The binder covered a patch of the PTS HPr component phosphorylation site protein from Gemmiger, where a helical stretch rich in aromatic residues lay beside several β-strands bearing both hydrophobic and charged side chains. Nothing was measured in the laboratory: the structures were predicted, and each effect was judged by computation from the predicted interface.

Target sequence: MVAHLLTASRAPGSTLDTGAEDAADCVRLFWRSFIMVKQVKVSNFTEVKGIVSAAAKCYNDVGVHDMKGSIADAKSILGMMSLDYSHPVKIVCEDERDLNSVVNAIKQ

Starting binder, a nanobody: DVQLQESGGGLVQAGGSLRLSCAASGSVSSFYAMGWWRQAPGKEREFVARIFLGSSTKLADSVKGRFTISIDSAENTLALQMNRLKPEDTAVYYCFAVTEDEYWGQGTQVTVSS

Predicted structure:
């Protein structure tokens, strides 16, 4: 109980933890929930399709959040096509396996 | 910086209904998740419900079938519809929202009389 509060007072007010470079460094954004975020650069439509395909195999929902504040369901190609890819986007998951699967689908 | 403000709490008879609202200073569609936790007197905070990516919902087993969580895009609010209320639902209800940071409201009291 108290440990969650003490941990929260040191972590939750910062976005620096979401800047971790590899998928194993995914951070928890919610002290009772495991929401994990990884920033990635999506460079072409093949990578967009790769994200959708990987997300479709995930047990849980996967989100993608662009710099303009739009969020899409990563399982929906139509939703994903509405995002702005001129800047890095954020993959948002509730399960580390799902996050790793989607991030690995983007690698060149 | 996001600010959250709950409303709609109050006193209600068992079997009654209440609708809680949570207004956000930013667009509710821009959060990864929004939801509700509650804390009853002498108990730890417990999860009630959350909505992920504006559409995917989860509810605690104790409220399934009685509570519904939703986003009201027109009013830019998160809502919790609470039906068939029981005395054990008496608690302070806290709104939360998640981006890279976590945001919490101040809480609204719900009291269910028998």
């Amino acid at each position: 109980m108290v440990a969650h509060l003490l941990t929260a007072s040191r972590a939750p007010g910062s976005t620096l933890d979401t800047g971790a470079e590899d998928a194993a460094d995914c951070v928890r954004l919610f002290w009772r929930s495991f929401i994990m975020v990884k920033q990635v650069k999506v460079s072409n439509f093949t990578e967009v399709k790769g994200i959708v395909s990987a997300a479709a195999k995930c047990y849980n929902d996967v989100g993608v959040h662009d710099m303009k504040g739009s969020i899409a369901d990563a399982k929906s190609i139509l939703g994903m096509m509405s995002l702005d890819y001129s800047h890095p986007v954020k993959i948002v998951c509730e399960d580390e396996r799902d996050l790793n699967s989607v991030v690995n689908a983007i690698k060149q | 910086d996001v600010q959250l403000q709950e409303s709609g709490g109050g006193l209600v008879q068992a079997g009654g209904s209440l609708r809680l609202s949570c207004a956000a200073s930013g667009s509710v569609s821009s959060f990864y998740a929004m939801g509700w936790w509650r804390q009853a007197p002498g108990k730890e905070r417990e999860f009630v419900a959350r909505i992920f990516l504006g559409s995917s919902t989860k509810l605690a087993d104790s409220v399934k079938g009685r509570f519904t969580i939703s986003i009201d895009s027109a009013e830019n609010t998160l809502a919790l519809q609470m039906n068939r209320l029981k005395p054990e639902d008496t608690a302070v209800y806290y709104c939360f929202a998640v981006t890279e940071d976590e945001y919490w409201g101040q809480g609204t009291q719900v009291t269910v009389s028998s």

Residues were numbered sequentially along each chain, not by an antibody scheme. Each mutant was made from, and compared with, the best design up to that point, called the working design.

## Mutant 1: positions 50 and 102

Arg50→Leu/Glu102→Pro weakened the modelled interaction. In the starting binder, Arg50 of CDR2 formed a salt bridge with target Glu94, while Glu102 of CDR3 lay against target Leu29 and Trp31 and hydrogen-bonded to the latter's backbone. Neither new side chain could make such polar bonds, and proline also constrains a loop. The mutant could not be placed reliably, and either swap may have been responsible.

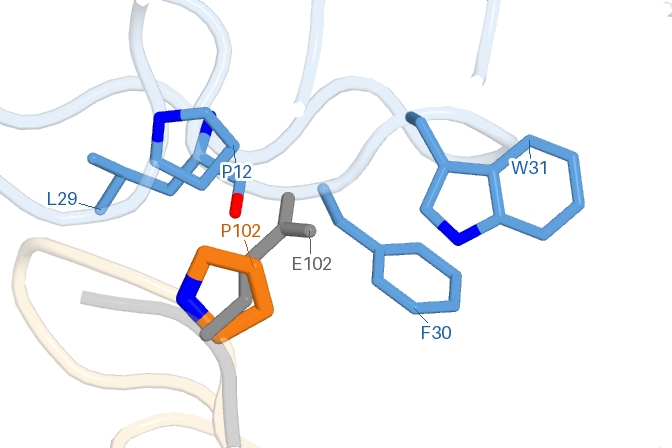
Glu102→Pro laid onto the earlier pose near target Leu29, Phe30 and Trp31, with the old side chain gray, the new one orange and the target's residues blue. Dashes in these pictures mark polar contacts in a single prediction; the text counts only contacts that most of the models share.

## Mutant 2: positions 31, 52 and 101

With Phe31→Tyr/Phe52→Tyr/Asp101→Ser, the modelled interaction also got weaker, and no dependable pose emerged. Binder Phe31 in CDR1 had only grazed target Ile71, and Asp101 in CDR3 had no consistent partner. Phe52 in CDR2, however, had rested on target Asp61, Val92, Cys93 and Glu94. An added hydroxyl may have fitted poorly there, although the swaps could not be separated.

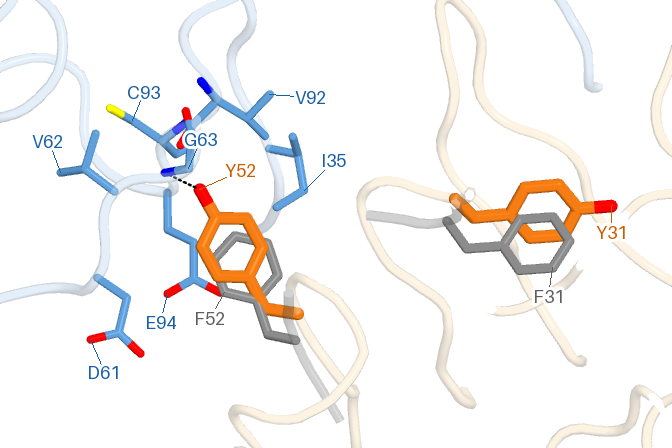
Phe52→Tyr and Phe31→Tyr, with target residues including Asp61, Val92, Cys93 and Glu94.

## Mutant 3: positions 50 and 96

Arg50→Ser/Phe96→Asp gave a weaker modelled interaction. Serine was presumably too short to replace arginine's link to target Glu94. Phe96, at the base of CDR3, had made no lasting contact, but aspartate may have brought an unwelcome charge near the target's aromatic helix. Without a trustworthy pose, both explanations remained tentative.

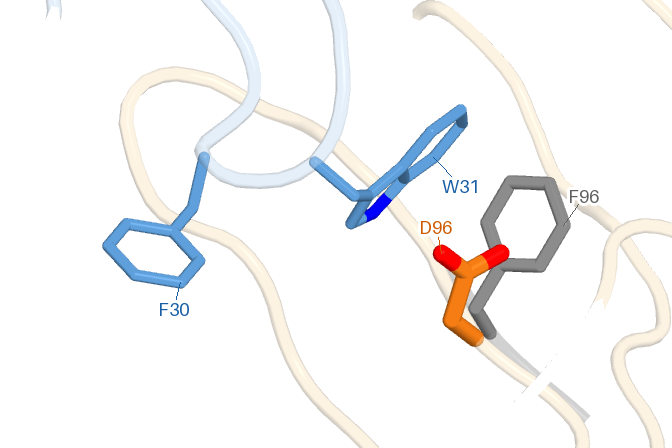
Phe96→Asp, with target Phe30 and Trp31.

## Mutant 4: position 55

The single swap Ser55→Lys strengthened the modelled interaction. Serine at this CDR2 position had no regular partner, whereas the long, positively charged lysine formed a salt bridge with target Asp73, the likely source of the gain. The binder also shifted, bringing its Tyr32 against target Ile71 and its Leu53 against target Asp61 and Val62, while framework Trp104 left target Trp31. This mutant became the working design.

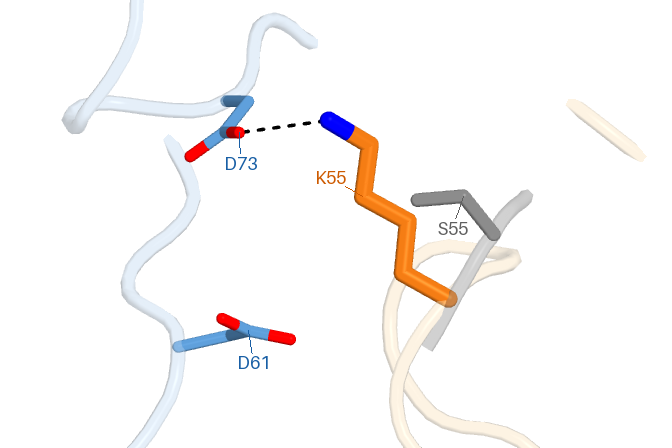
Ser55→Lys, with target Asp61 and Asp73.

## Mutant 5: positions 32, 53 and 99

The modelled interaction grew weaker with Tyr32→Asn/Leu53→Ile/Thr99→Tyr. Binder Tyr32 in CDR1 had spanned target Ile35, Val37, His65, Ile71 and Val92; asparagine kept the hydrogen bond to His65 but packed only against Val92. Ile53 gave up target Asp61 and Val62, touching Gly63 and Ile71 in a shifted pose. New contacts, including Tyr99 of CDR3 against target His65, apparently did not make up for the lost packing.

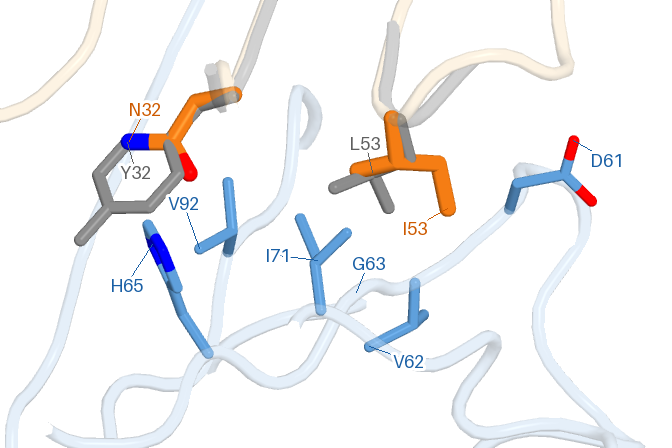
Tyr32→Asn and Leu53→Ile near target Val62, Gly63, His65, Ile71 and Val92, with the old binder laid onto the new pose.

## Mutant 6: position 31

Phe31→Val alone made the modelled interaction weaker and left the pose uncertain. Because the binder's phenylalanine had scarcely reached target Ile71, direct contacts did not explain the loss. The ring may have helped to shape CDR1.

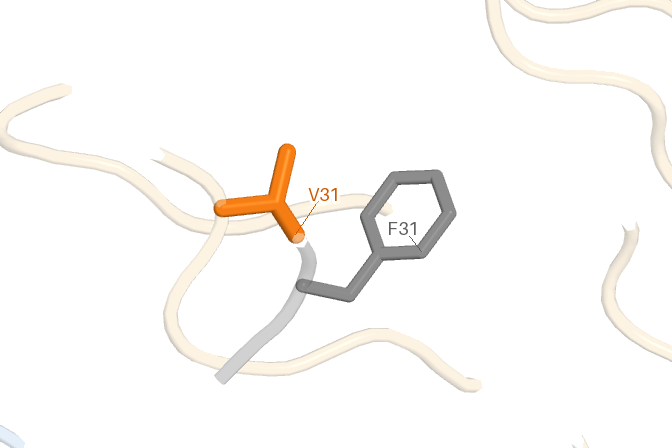
Phe31→Val, with no target residue close enough to be drawn.

## Mutant 7: positions 32 and 50

Tyr32→Leu/Arg50→Leu left the modelled interaction much weaker, with no reliable placement. Binder Tyr32 had supplied broad packing and a hydrogen bond to target His65, and Arg50 a salt bridge to target Glu94. Leucine could supply neither polar bond, so the mutant probably lost two anchors at once.

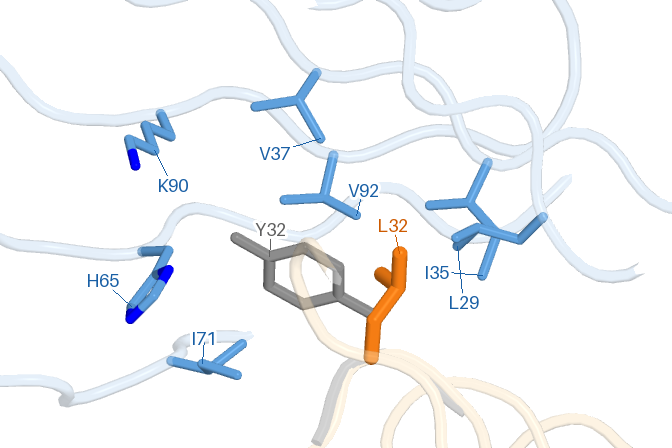
Tyr32→Leu laid onto the earlier pose, with target residues including Ile35, Val37, His65 and Val92.

## Mutant 8: positions 99 and 101

A weaker modelled interaction followed Thr99→Val/Asp101→Ser in CDR3. Thr99 had brushed target Leu29, Val99 brushed target Leu6, and neither residue at binder position 101 held a contact. The pose moved, but these marginal contacts offered no clear explanation. The working design still differed from the start only by Lys55.

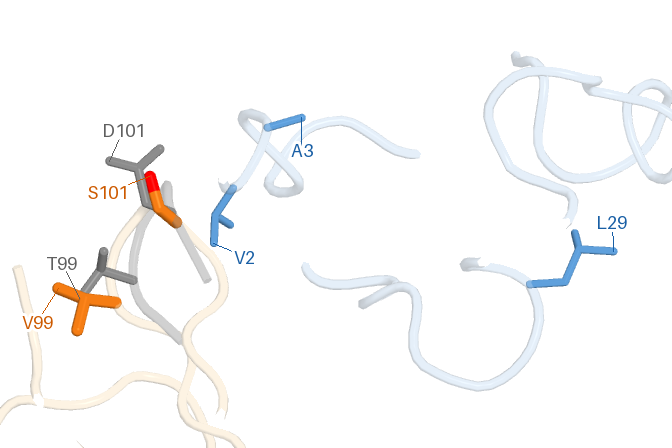
Asp101→Ser and Thr99→Val, with target Val2, Ala3 and Leu29.

## Mutant 9: positions 50 and 98

Arg50→His/Val98→Ile made the modelled interaction stronger. Histidine exchanged the salt bridge with target Glu94 for a hydrogen bond and added packing against target Phe34. In CDR3, Val98 had touched target Leu29, whereas the larger isoleucine settled against target Trp31, Phe34 and Ile35. Binder Tyr32 also reached target Trp31 as the pose adjusted. Better coverage of the hydrophobic helix plausibly explained the gain, though neither swap could be credited alone. Both were carried forward.

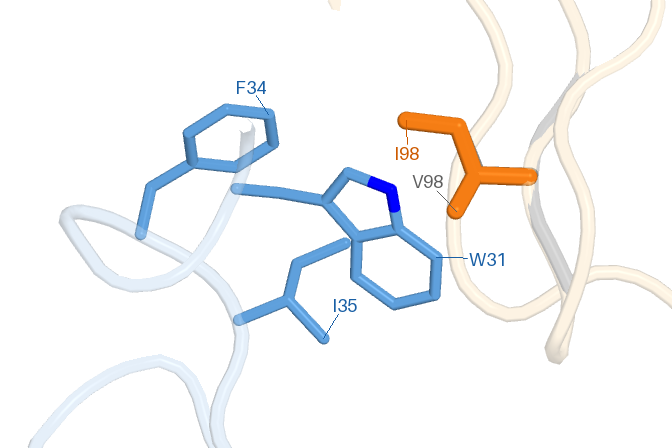
Val98→Ile beside target Trp31, Phe34 and Ile35, with the old binder laid onto the new pose.

## Mutant 10: positions 29, 30 and 100

The modelled interaction strengthened again with Ser29→Leu/Ser30→Asn/Glu100→Asp. In CDR1, Leu29 lost serine's faint contact with target Ile71, and Asn30, like the serine before it, only skimmed target Gly69 and Ile71. In CDR3, the shorter Asp100 retained the salt bridge to target Lys90 without glutamate's packing against it. The pose shifted and binder Tyr32 left target Trp31. These contacts did not account for the improvement, but all three swaps entered the working design.

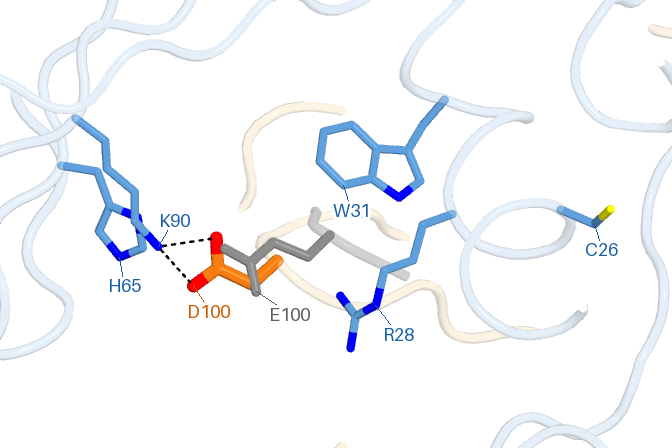
Glu100→Asp, with target residues including Arg28, His65 and Lys90.

## Mutant 11: position 52

Phe52→Thr sharply weakened the modelled interaction, and the binder no longer had a well-defined pose. The phenyl ring had covered target Asp61, Val92, Cys93 and Glu94, a broad surface that a small, polar threonine probably could not fill. Made alone, this swap gave direct evidence for the importance of Phe52.

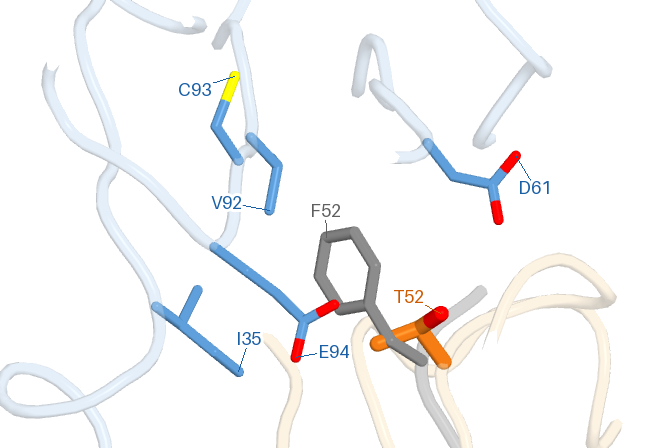
Phe52→Thr laid onto the earlier pose, with target Ile35, Asp61, Val92, Cys93 and Glu94.

## Mutant 12: position 32

Tyr32→Trp produced a stronger modelled interaction. Tryptophan preserved the hydrogen bond to target His65 and the packing on target Ile35 and Val92, while trading packing on His65 and Ile71 for target Trp31 and Val37. Its larger ring seemed better suited to bridging helix and strands. With the accompanying shift, binder Glu102 gained a hydrogen bond to the backbone of target Phe30. The working design took on Trp32.

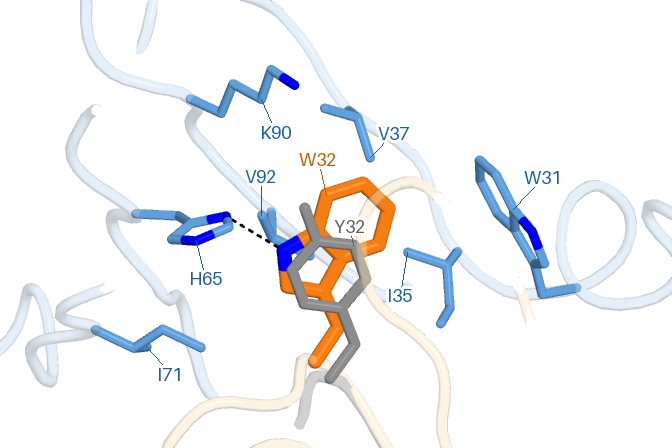
Tyr32→Trp, with target residues including Trp31, Ile35, Val37, His65 and Val92.

## Mutant 13: position 56

Ser56→His left the modelled interaction essentially unchanged. Serine in CDR2 had hydrogen-bonded to target Asp61, and histidine bonded instead to target Glu94 in an altered pose. One acidic partner appeared to be as useful as the other, and Ser56 was retained.

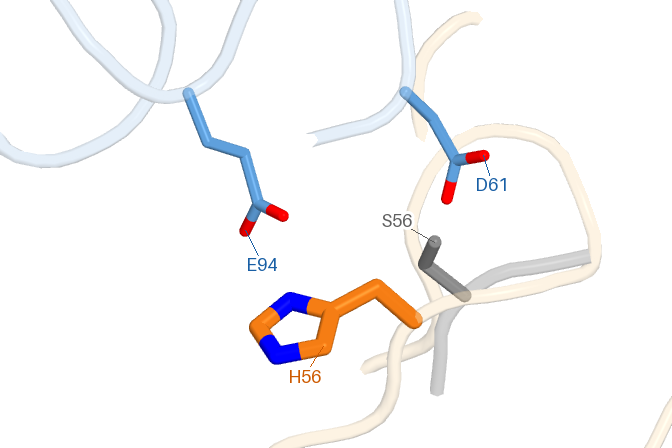
Ser56→His, with target Asp61 and Glu94.

## Mutant 14: positions 52 and 56

Under Phe52→Ile/Ser56→Tyr, the modelled interaction became far weaker and no convincing pose was found. The swaps removed a ring that by then also touched target Ile35, together with the serine bonded to target Asp61. The earlier threonine result suggested that losing the ring could suffice, even with a hydrophobic replacement, but the bulky Tyr56 may have contributed.

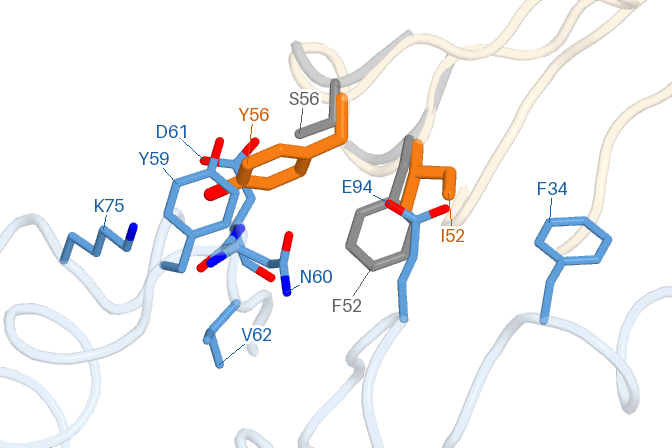
Phe52→Ile and Ser56→Tyr laid onto the earlier pose, with target residues including Phe34, Asn60, Asp61 and Glu94.

## Mutant 15: positions 31 and 53

Phe31→Tyr/Leu53→Val weakened the modelled interaction. Either ring at binder position 31 just brushed target Ile71. Leu53 had lain along target Asp61, Val62 and Gly63, whereas the shorter valine made only glancing contacts, though Lys55 gained packing on target Asp73. Reduced reach was a plausible cause, but mutant 6 had shown that position 31 could matter without close contact.

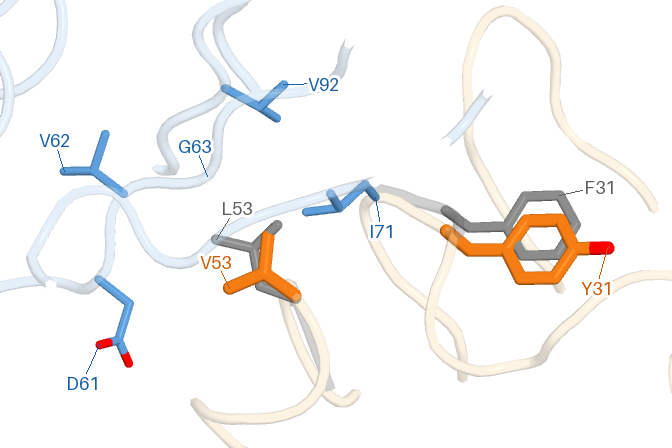
Leu53→Val and Phe31→Tyr, with target Asp61, Val62, Gly63, Ile71 and Val92.

## Mutant 16: positions 32 and 50

Restoring two starting residues, Trp32→Tyr/His50→Arg, greatly weakened the modelled interaction. Tyrosine still bonded to target His65 but lost target Trp31. Arginine regained its salt bridge to target Glu94 and packed on target Trp31 instead of Phe34. As the binder moved, its Phe96, Ile98 and Trp104 all lost target Phe30, suggesting that this hydrophobic cluster was worth more than the recovered charge pair.

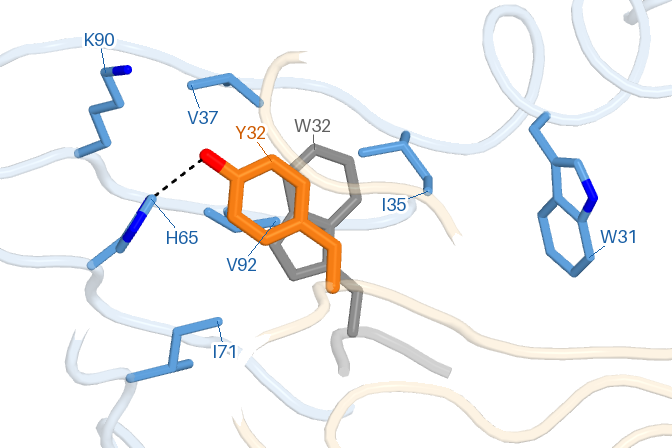
Trp32→Tyr, with target residues including Trp31, Ile35, Val37, His65 and Ile71.

## Mutant 17: position 32

The modelled interaction was much weaker after Trp32→Ser. Serine touched only target Val92, giving up target Trp31, Ile35 and Val37 and the hydrogen bond to His65. In the shifted pose, framework Trp37 left target Phe30 and His50 left target Phe34, although other contacts formed. The large ring therefore seemed to position its neighbours as well as provide packing. Trp32 was kept.

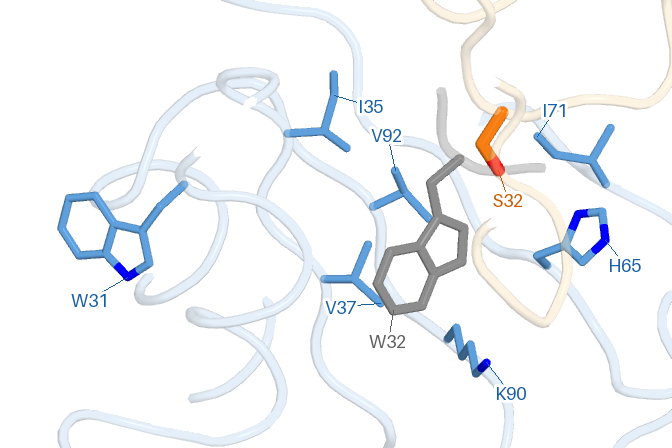
Trp32→Ser, with target residues including Trp31, Ile35, Val37, His65 and Val92.

## Mutant 18: positions 29 and 30

Leu29→Arg/Asn30→Ser made no appreciable difference to the modelled interaction. Before and after, these CDR1 residues only skirted the target around Gly69 and Ile71, which probably explained their tolerance of different side chains. The swaps were not adopted.

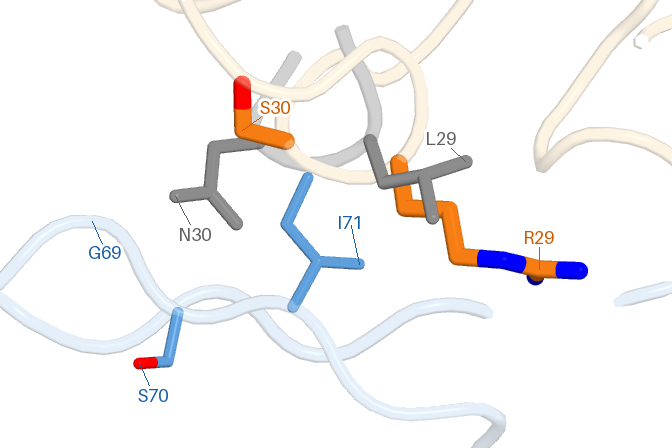
Asn30→Ser and Leu29→Arg, with target Gly69, Ser70 and Ile71.

## The overall best design

Mutant 12 was the best design, carrying Ser29→Leu/Ser30→Asn/Tyr32→Trp/Arg50→His/Ser55→Lys/Val98→Ile/Glu100→Asp. Its interface was predicted with confidence, and its modelled interaction was far stronger than that of the starting binder.

Final sequence: DVQLQESGGGLVQAGGSLRLSCAASGSVLNFWAMGWWRQAPGKEREFVAHIFLGKSTKLADSVKGRFTISIDSAENTLALQMNRLKPEDTAVYYCFAITDDEYWGQGTQVTVSS

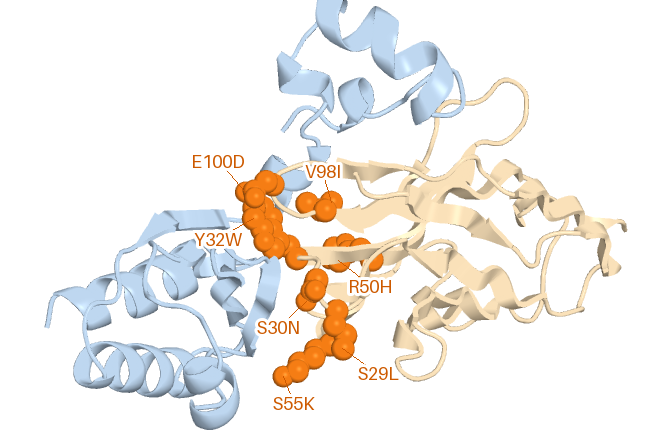
The whole final complex, with the target pale blue, the binder pale orange and the side chains that differ from the start as orange spheres.

## What the predictions favored

Above all, the predictions favored two aromatic anchors on the binder. Position 32 did best with tryptophan, which covered target Trp31, Ile35, Val37 and Val92 while hydrogen-bonding to His65. Position 52 did best with phenylalanine, lying across target Ile35, Asp61 and Val92 to Glu94. Beside them, the preferred design placed Leu53 along the target strand at Val62 and Gly63, and gathered Trp37, Phe96, Ile98 and Trp104 around target Phe30.

Around this core, the favored polar residues complemented the target: Lys55 for target Asp73, an acid at position 100 for target Lys90, and serine or histidine at position 56 for target Asp61 or Glu94. His50, introduced together with Ile98, combined a bond to target Glu94 with packing on target Phe34, while Glu102 held the backbone of target Phe30. Binder positions 29 and 30 appeared permissive.

The predictions argued most clearly against shrinking either aromatic anchor, and against replacing binder Phe31 with valine despite its slight contact. Less certainly, since the swaps came in combinations, they disfavored leucine or serine at position 50, β-branched residues at position 53, and changes to Thr99 or Asp101.